# Fitting a minibinder to a thioredoxin-like fold

An oily patch on a protein poses a chemical problem: a partner must cover it closely enough to push water away, without stranding the polar groups around it. Our site had such a patch, along a helix and its neighboring loop and strand. It belonged to a thioredoxin-like fold domain-containing protein from Candidatus Marsarchaeota G2 archaeon BE_D.

The target sequence was: MVASNGAKLYYFGIPSGYEFRSLLDDIVDVSKNTTRLPEEVRAQIRGIGDPVHIKVFVTPTCPYCPRAVRTAHQFALENPNIRADMIEALEFPELAQQYNVMAVPKVVINESTEFEGALPENVFAESVVSALS

The starting 84-residue minibinder was: SRWREFADVLRDNDLNPLVVVDFLGNAFGISPQDTRLMRRFFARHGLRALIEFIAEEYPDDDDDFDPVRRMMRAFRRYMRRYLQ

Co-folded model of the target and the binder:
């Protein structure tokens, strides 16, 4: 997605169920060109100069998935080097199988770092930095 | 409905309708050409028209799994009301 600031924030599949709230929050953040991330996390994410691609696999019935999606999308809004995709696993089963998605949310960073679950924003940010090492 | 919640977000936050159209176009993979058509329409008809368009429900119970096609069909239907 191209926001007014060029943010690379995408949806693969319909943001339905619990993800509908993610869509609404993303629209507000993009429109105001700001995020709700803690300042320490924002500073850490803005400091990344390397390309980052975050995939967040979800299902509509997953109540914890919006936290992971929203954190990833806010990172993409803060830093143009970061691309963040929400991927609805049931609509894209071959892609979910390729990344061995056994539980949601599942996060894959730069094809090399992965975790399951909705991590706190600071821990998520640390994982992004670690993926670049 | 969830689409009524969407319309309320637009109304309550006084969002720029062109930003919303660009967001929807990119989020759902709508072609740049179709996104430009939507932009021109809502630039002319304003946030109120966009709110009314959004308030029309997606056919959540429709078996069609192509949200781009659904949105463009709904948009063309809505647009016809203004052109007649």
């Amino acid at each position: 997605m191209v926001a007014s600031n060029g943010a690379k924030l995408y949806y693969f599949g319909i943001p339905s169920g619990y993800e509908f709230r993610s869509l609404l929050d993303d629209i507000v953040d993009v429109s105001k060109n700001t995020t709700r991330l803690p300042e320490e996390v924002r500073a850490q994410i803005r400091g990344i100069g390397d390309p980052v691609h975050i995939k967040v696999f979800v299902t509509p019935t997953c109540p914890y998935c919006p936290r992971a999606v929203r954190t990833a999308h806010q990172f993409a809004l803060e830093n143009p080097n970061i691309r963040a995709d929400m991927i609805e696993a049931l609509e894209f089963p071959e892609l979910a199988q390729q990344y061995n998605v056994m539980a949601v949310p599942k996060v894959v960073i730069n094809e090399s770092t992965e975790f399951e679950g909705a991590l706190p924003e600071n821990v998520f940010a640390e994982s992004v930095v670690s993926a670049l090492s | 409905s969830r689409w009524r919640e969407f319309a309320d977000v637009l109304r309550d936050n006084d969002l720029n309708p062109l930003v919303v159209v660009d967001f929807l176009g990119n989020a759902f993979g709508i072609s740049p050409q179709d996104t430009r058509l939507m932009r021109r329409f809502f630039a002319r008809h304003g946030l109120r028209a966009l709110i009314e368009f959004i308030a029309e429900e997606y056919p959540d119970d429709d078996d069609d799994f192509d949200p781009v096609r659904r949105m463009m069909r709904a948009f063309r239907r809505y647009m016809r009301r203004y052109l007649q």

Every structure and outcome here came from prediction, with no affinity measured. A script chose the mutations, which were all in the binder, and each mutant was compared with the best design so far, the working design.

## F6H and F23Y

We began with two binder phenylalanines. F6, in helix 1, touched target L24 and I27, while F23, in helix 2, spanned target L9, Y11, D26, I27 and V30. Introduced together, F6H and F23Y were a large setback for predicted binding. No reliable complex emerged, perhaps because both put polar atoms against largely oily surface.

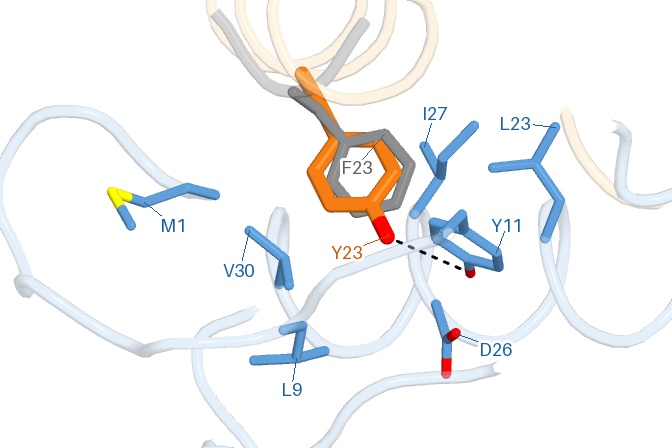
F23Y is shown near target Y11, I27 and V30, with the old side chain gray, the new one orange and target residues blue. Dashes in these pictures mark polar contacts in a single prediction; the discussion ignores those that don't recur across predictions.

## V9E and F28Y

Binder V9 rested on target L24, and binder F28 on target P15. The modelled interaction of this mutant lost much strength against the working design. Its placement was uncertain, though a charge beside leucine would plausibly be costly.

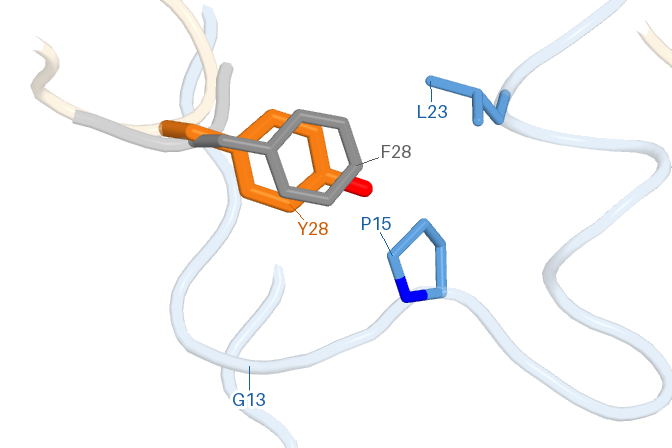
F28Y is shown with target G13, P15 and L23.

## R2F and F28V

Binder R2 lay against target F20, and F28 again offered its contact with target P15. With R2F and F28V, the binder was predicted to bind less avidly. The model settled on no clear arrangement, but valine may have lacked the ring's reach.

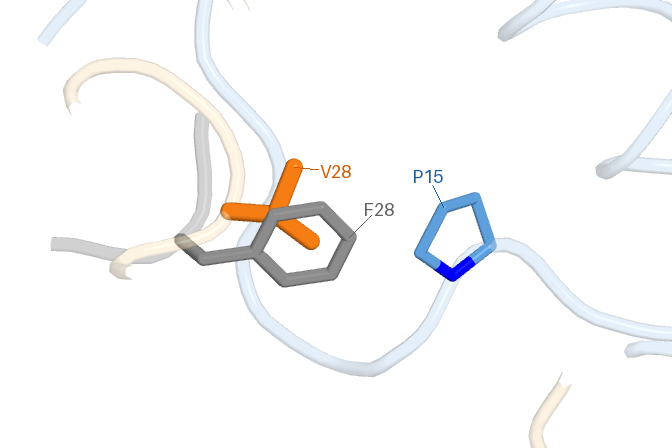
F28V is shown with target P15.

## D22N, F23Y and N26D

Along binder helix 2, D22 grazed target V2, F23 covered the patch around target I27, and N26 met target M1. After these mutations, the binder was expected to hold on far more loosely than the working design. Its position was unresolved. The added hydroxyl at 23 was again a suspect, although never tested alone.

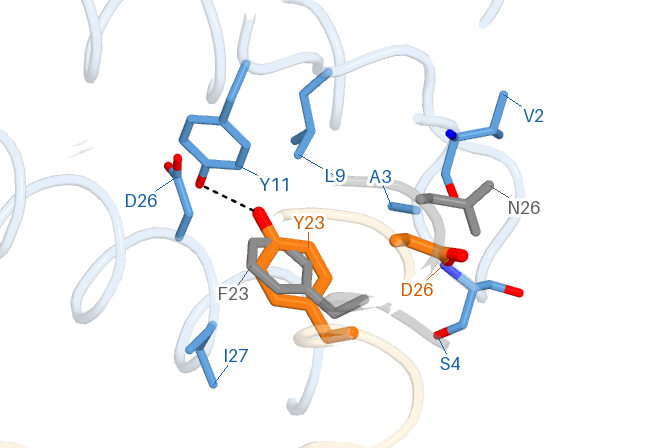
F23Y and N26D are shown with target residues including Y11, D26 and I27.

## R2A, V20T and N26D

Binder R2, V20 and N26 touched target F20, I27 and M1, respectively. This trio was a major setback for computed binding and left no trustworthy structure. Threonine brought a hydroxyl toward an isoleucine, one possible cost among several.

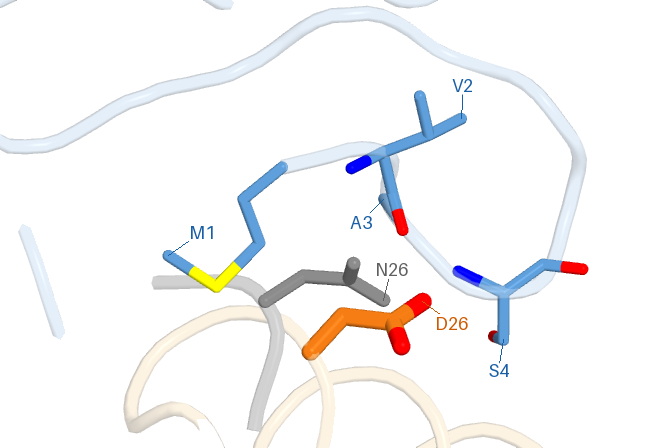
N26D is shown with target M1, V2, A3 and S4.

## R2K, F6S and A27M

Binder R2 met target F20, F6 covered target L24 and I27, and little A27 sat against target Y11. The mutant's predicted interaction lost a great deal of strength. Without a dependable model, we could only suspect lost oily cover at 6 or crowding at 27.

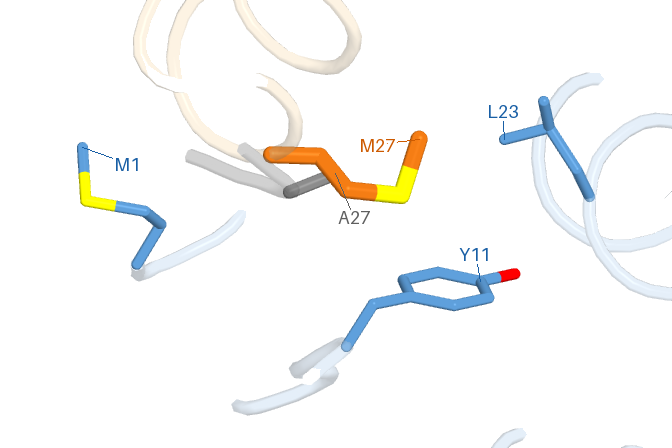
A27M is shown with target M1, Y11 and L23.

## L15V, N16D and F23L

In the loop before helix 2, binder L15 touched target S31 and N16 had no lasting partner. Binder F23 still stretched from target L9 and Y11 to D26, I27 and V30. With these three mutations, the binder was predicted to bind more avidly, and it became the working design.

V15 kept the contact with target S31, and D16 made a backbone hydrogen bond to it. Binder L23 retained target D26, I27 and V30 but released L9 and Y11. Meanwhile, binder N26 gained a hydrogen bond to the backbone of target Y11, and binder A27 reached target P15. The smaller leucine may have let the helix settle closer, though no mutation could take sole credit.

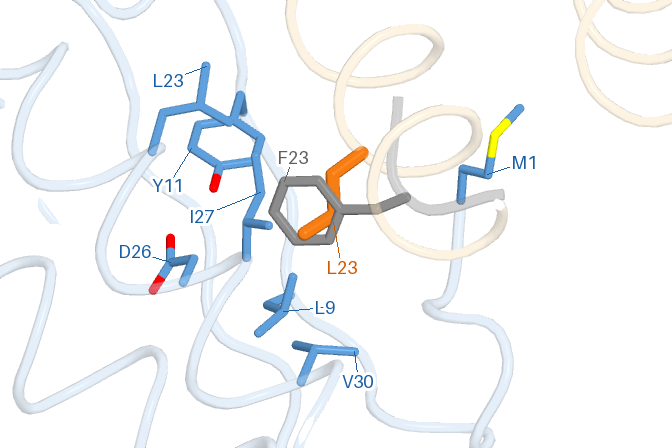
F23L is shown with target residues including Y11, D26, I27 and V30.

## F6Y, V15L and V20I

Binder F6 now touched target F20, L24 and I27, while V15 met target S31 and V20 met target I27. After these mutations, the predicted hold was much looser than the working design's, with no convincing fit. All three side chains grew, so crowding was a reasonable guess.

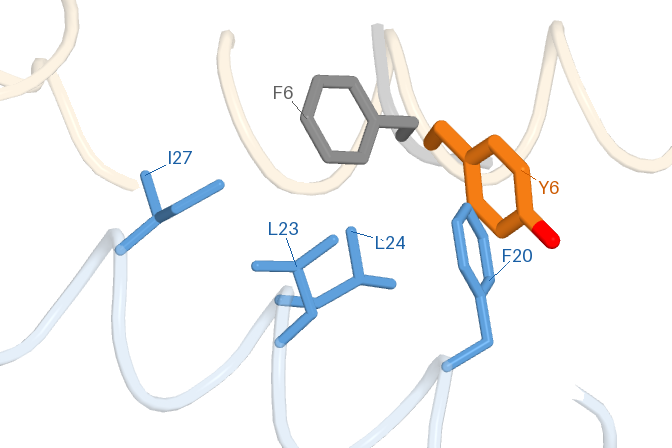
F6Y is overlaid on the earlier design's pose, with target F20, L23, L24 and I27.

## E5K, V19T and N26L

Binder E5 formed a salt bridge with target R21 and touched target L24. Binder V19 leaned on target V30 and S31, and N26 hydrogen-bonded to the backbone of target M1 and Y11. These mutations were a severe setback for modelled binding, and the complex was poorly defined. Lysine would face a like charge, and leucine has no side-chain hydrogen bonds to offer.

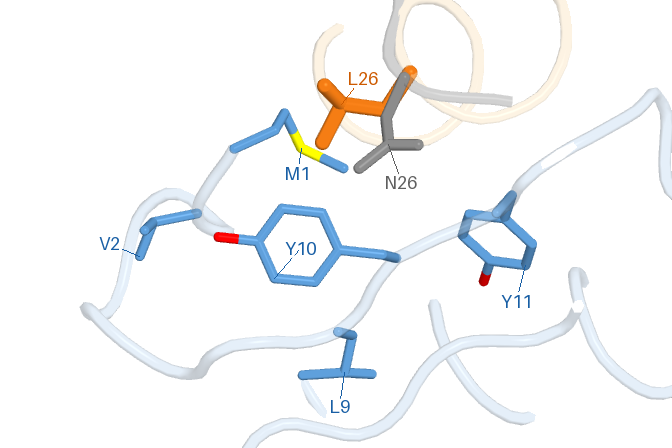
N26L is shown with target residues including M1, Y10 and Y11.

## E5D, A27L and P67N

Binder E5 paired with target R21, A27 nestled against target Y11, P15 and L23, and P67, in helix 5, touched target I14. The mutant's computed interaction lost considerable strength, and no firm placement appeared. Aspartate might have fallen short of the arginine, or leucine might have overfilled alanine's space.

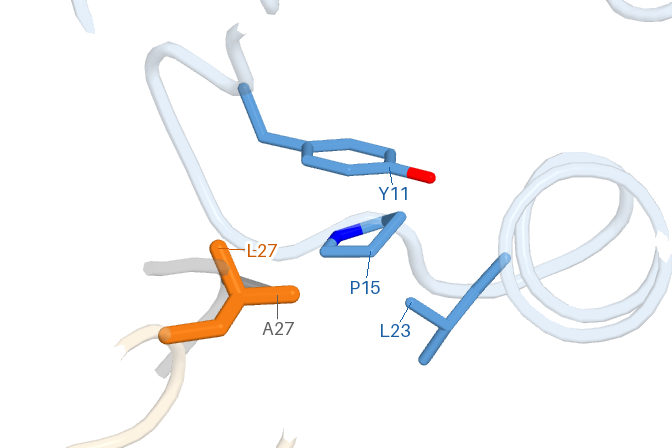
A27L is shown with target Y11, P15 and L23.

## W3Y, V15A and V19M

Binder W3 touched target F20, V15 touched target S31, and V19 met both target V30 and S31. With these mutations, the binder was expected to bind far less avidly. No credible complex was available to explain why, although replacing both valines may have unsettled the fit near target S31.

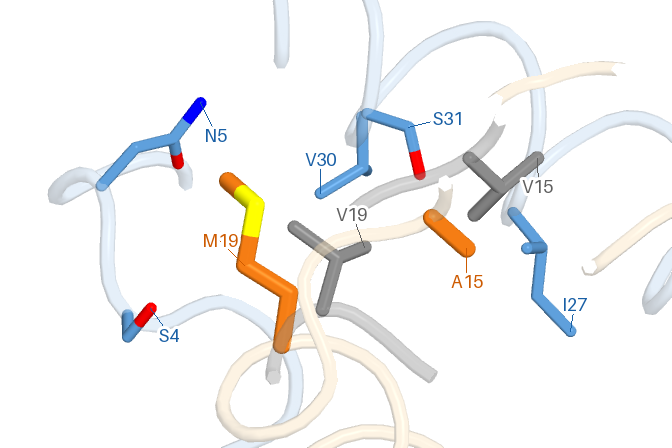
V19M and V15A are shown with target residues including I27, V30 and S31.

## F6N, L23A and L24F

Binder F6 covered target F20, L24 and I27. Binder L23 lay on target D26, I27 and V30, and binder L24 only brushed target L23. After these mutations, the modelled grip was far looser than the working design's. The geometry was uncertain, but asparagine and alanine probably left too much oily surface uncovered.

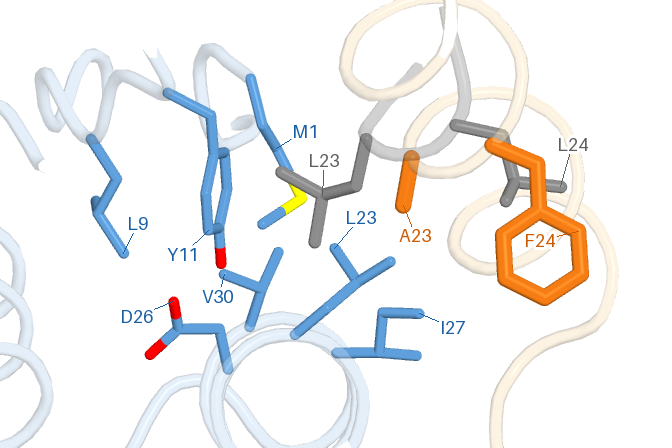
L23A and L24F are shown with target residues including L23, I27 and V30.

## V15L, V20A and A27G

Binder V15 met target S31, V20 met target I27, and A27 touched target Y11, P15 and L23. The combination was a large setback for predicted binding and gave no reliable arrangement. Glycine removes the contacting methyl group and tends to loosen helices, which may have mattered.

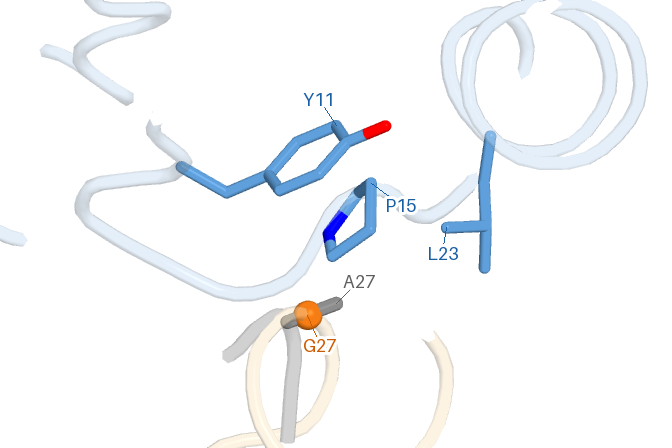
A27G is shown with target Y11, P15 and L23.

## N13S, A27G and F28A

Binder N13 touched target V28 and hydrogen-bonded to target K32. Binder A27 sat among target Y11, P15 and L23, and F28 now reached target I14. The predicted interaction lost much of its strength, leaving the binder's position in doubt. Trimming two neighbors probably stripped cover from the target's loop.

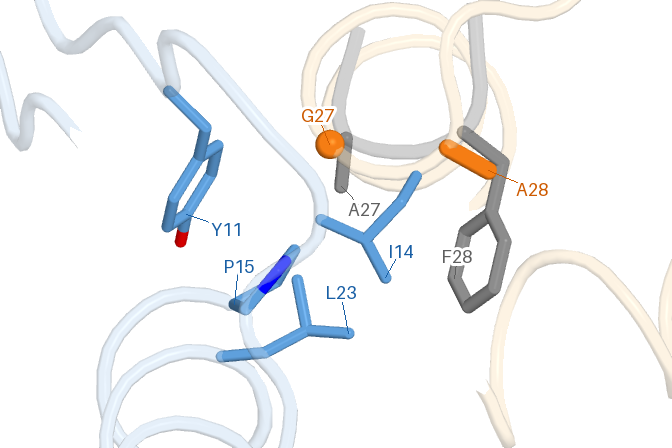
A27G and F28A are shown with target Y11, I14, P15 and L23.

## V20A, Y58F and P67A

Binder V20 touched target I27 and P67 touched target I14, while Y58, in a loop, had no regular target contact. With these mutations, the binder was predicted to bind far more avidly, and all three were carried forward.

A20 only skimmed target I27, and neither F58 nor A67 kept a steady partner. Binder V15 also lost target S31, and binder L23 lost target V30, so the contacts did not explain the gain. Replacing proline may have steadied helix 5. V20A had already appeared in a much poorer mutant, so its own contribution remained unclear.

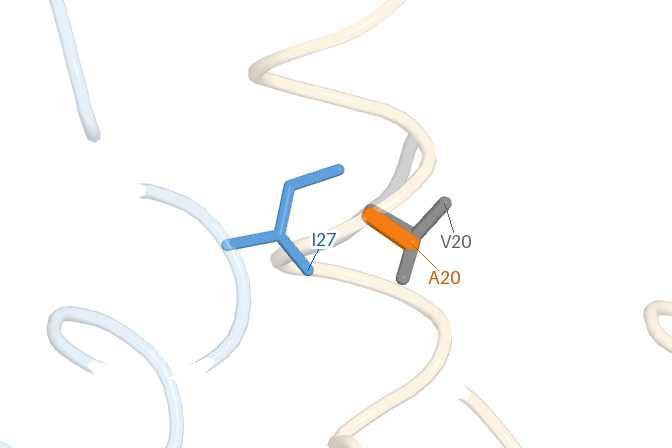
V20A is shown with target I27.

## F6L and D64L

Binder F6 lay across target F20, L24 and I27, and D64, in helix 5, sat against target I14 and S16. After F6L and D64L, the binder was predicted to hold on more tightly, and this became the working design.

L6 touched only target L24, and binder W3 let go of target F20, but L64 reached F20 while keeping I14 and S16. Binder V9 gained target L24, and binder D22 hydrogen-bonded to the backbone of target S4. Exchanging a charge for leucine beside oily residues plausibly helped, though the two mutations were never separated.

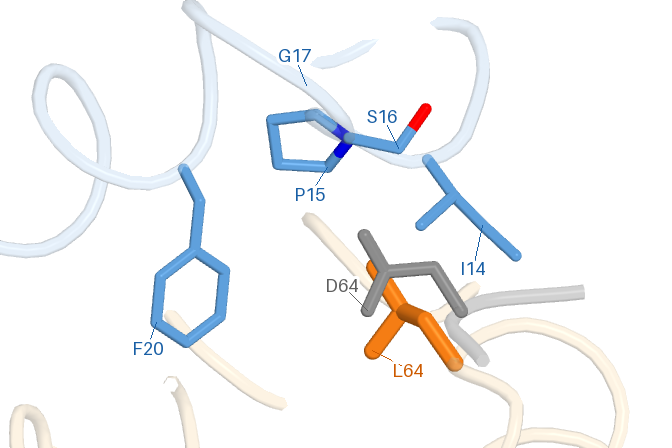
D64L is shown with target residues including I14, S16 and F20.

## L6Y, F65M and V68A

Binder L6 touched target L24. In helix 5, F65 met target I14 and S16, and V68 met target I14. These mutations were a major setback for computed binding.

Y6 reached target F20 and L24, and binder W3 and L10 gained contacts, but M65 and A68 had no lasting partners. Binder R2 left target F20, and E5 lost target L24 and its salt bridge to target R21. The new contacts apparently could not repay these losses.

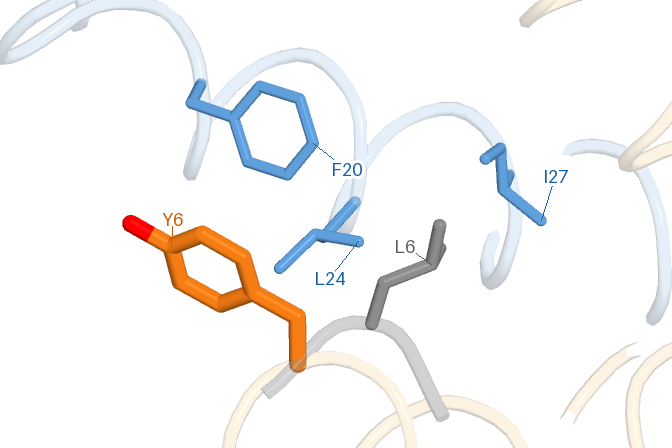
L6Y is shown with target F20, L24 and I27.

## The final design

The best design carried F6L, L15V, N16D, V20A, F23L, Y58F, D64L and P67A. Its interface was modelled with confidence, and its predicted binding was far better than at the start.

Its sequence was: SRWRELADVLRDNDVDPLVAVDLLGNAFGISPQDTRLMRRFFARHGLRALIEFIAEEFPDDDDLFDAVRRMMRAFRRYMRRYLQ

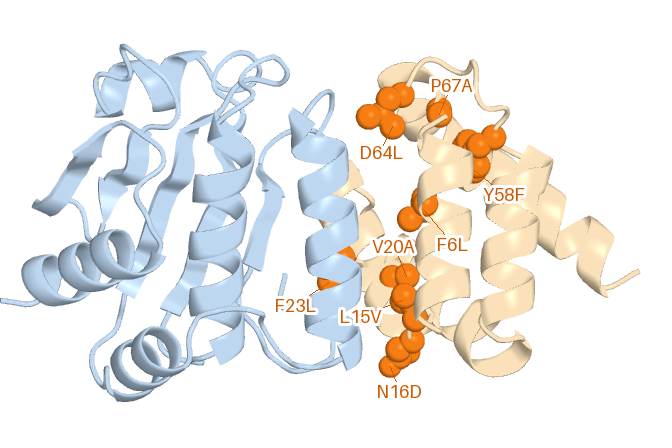
The final complex is shown with the target pale blue, the binder pale orange and the mutated side chains as orange spheres.

## What this target wanted

The predictions favored nonpolar cover for the target's helix: binder L6 and V9 on target L24, and binder V15, V19, L23 and L24 around target I27, V30 and S31. They also favored covering the target's loop, with a small alanine at binder 27 against P15, and binder F28, L64, F65 and V68 around I14.

Polar groups were favored where they had partners. Binder E5 paired with target R21, while binder D16, D22 and N26 made hydrogen bonds involving backbone at target S31, S4 and Y11.

The predictions disfavored mutants with polar side chains at binder 6, 9, 19, 20 or 23, anything larger or smaller than alanine at 27, replacements of E5 or N26, and smaller residues at 28, 65 or 68. Because mutations always came in groups, these were patterns across mutants, and no single position's effect was proven.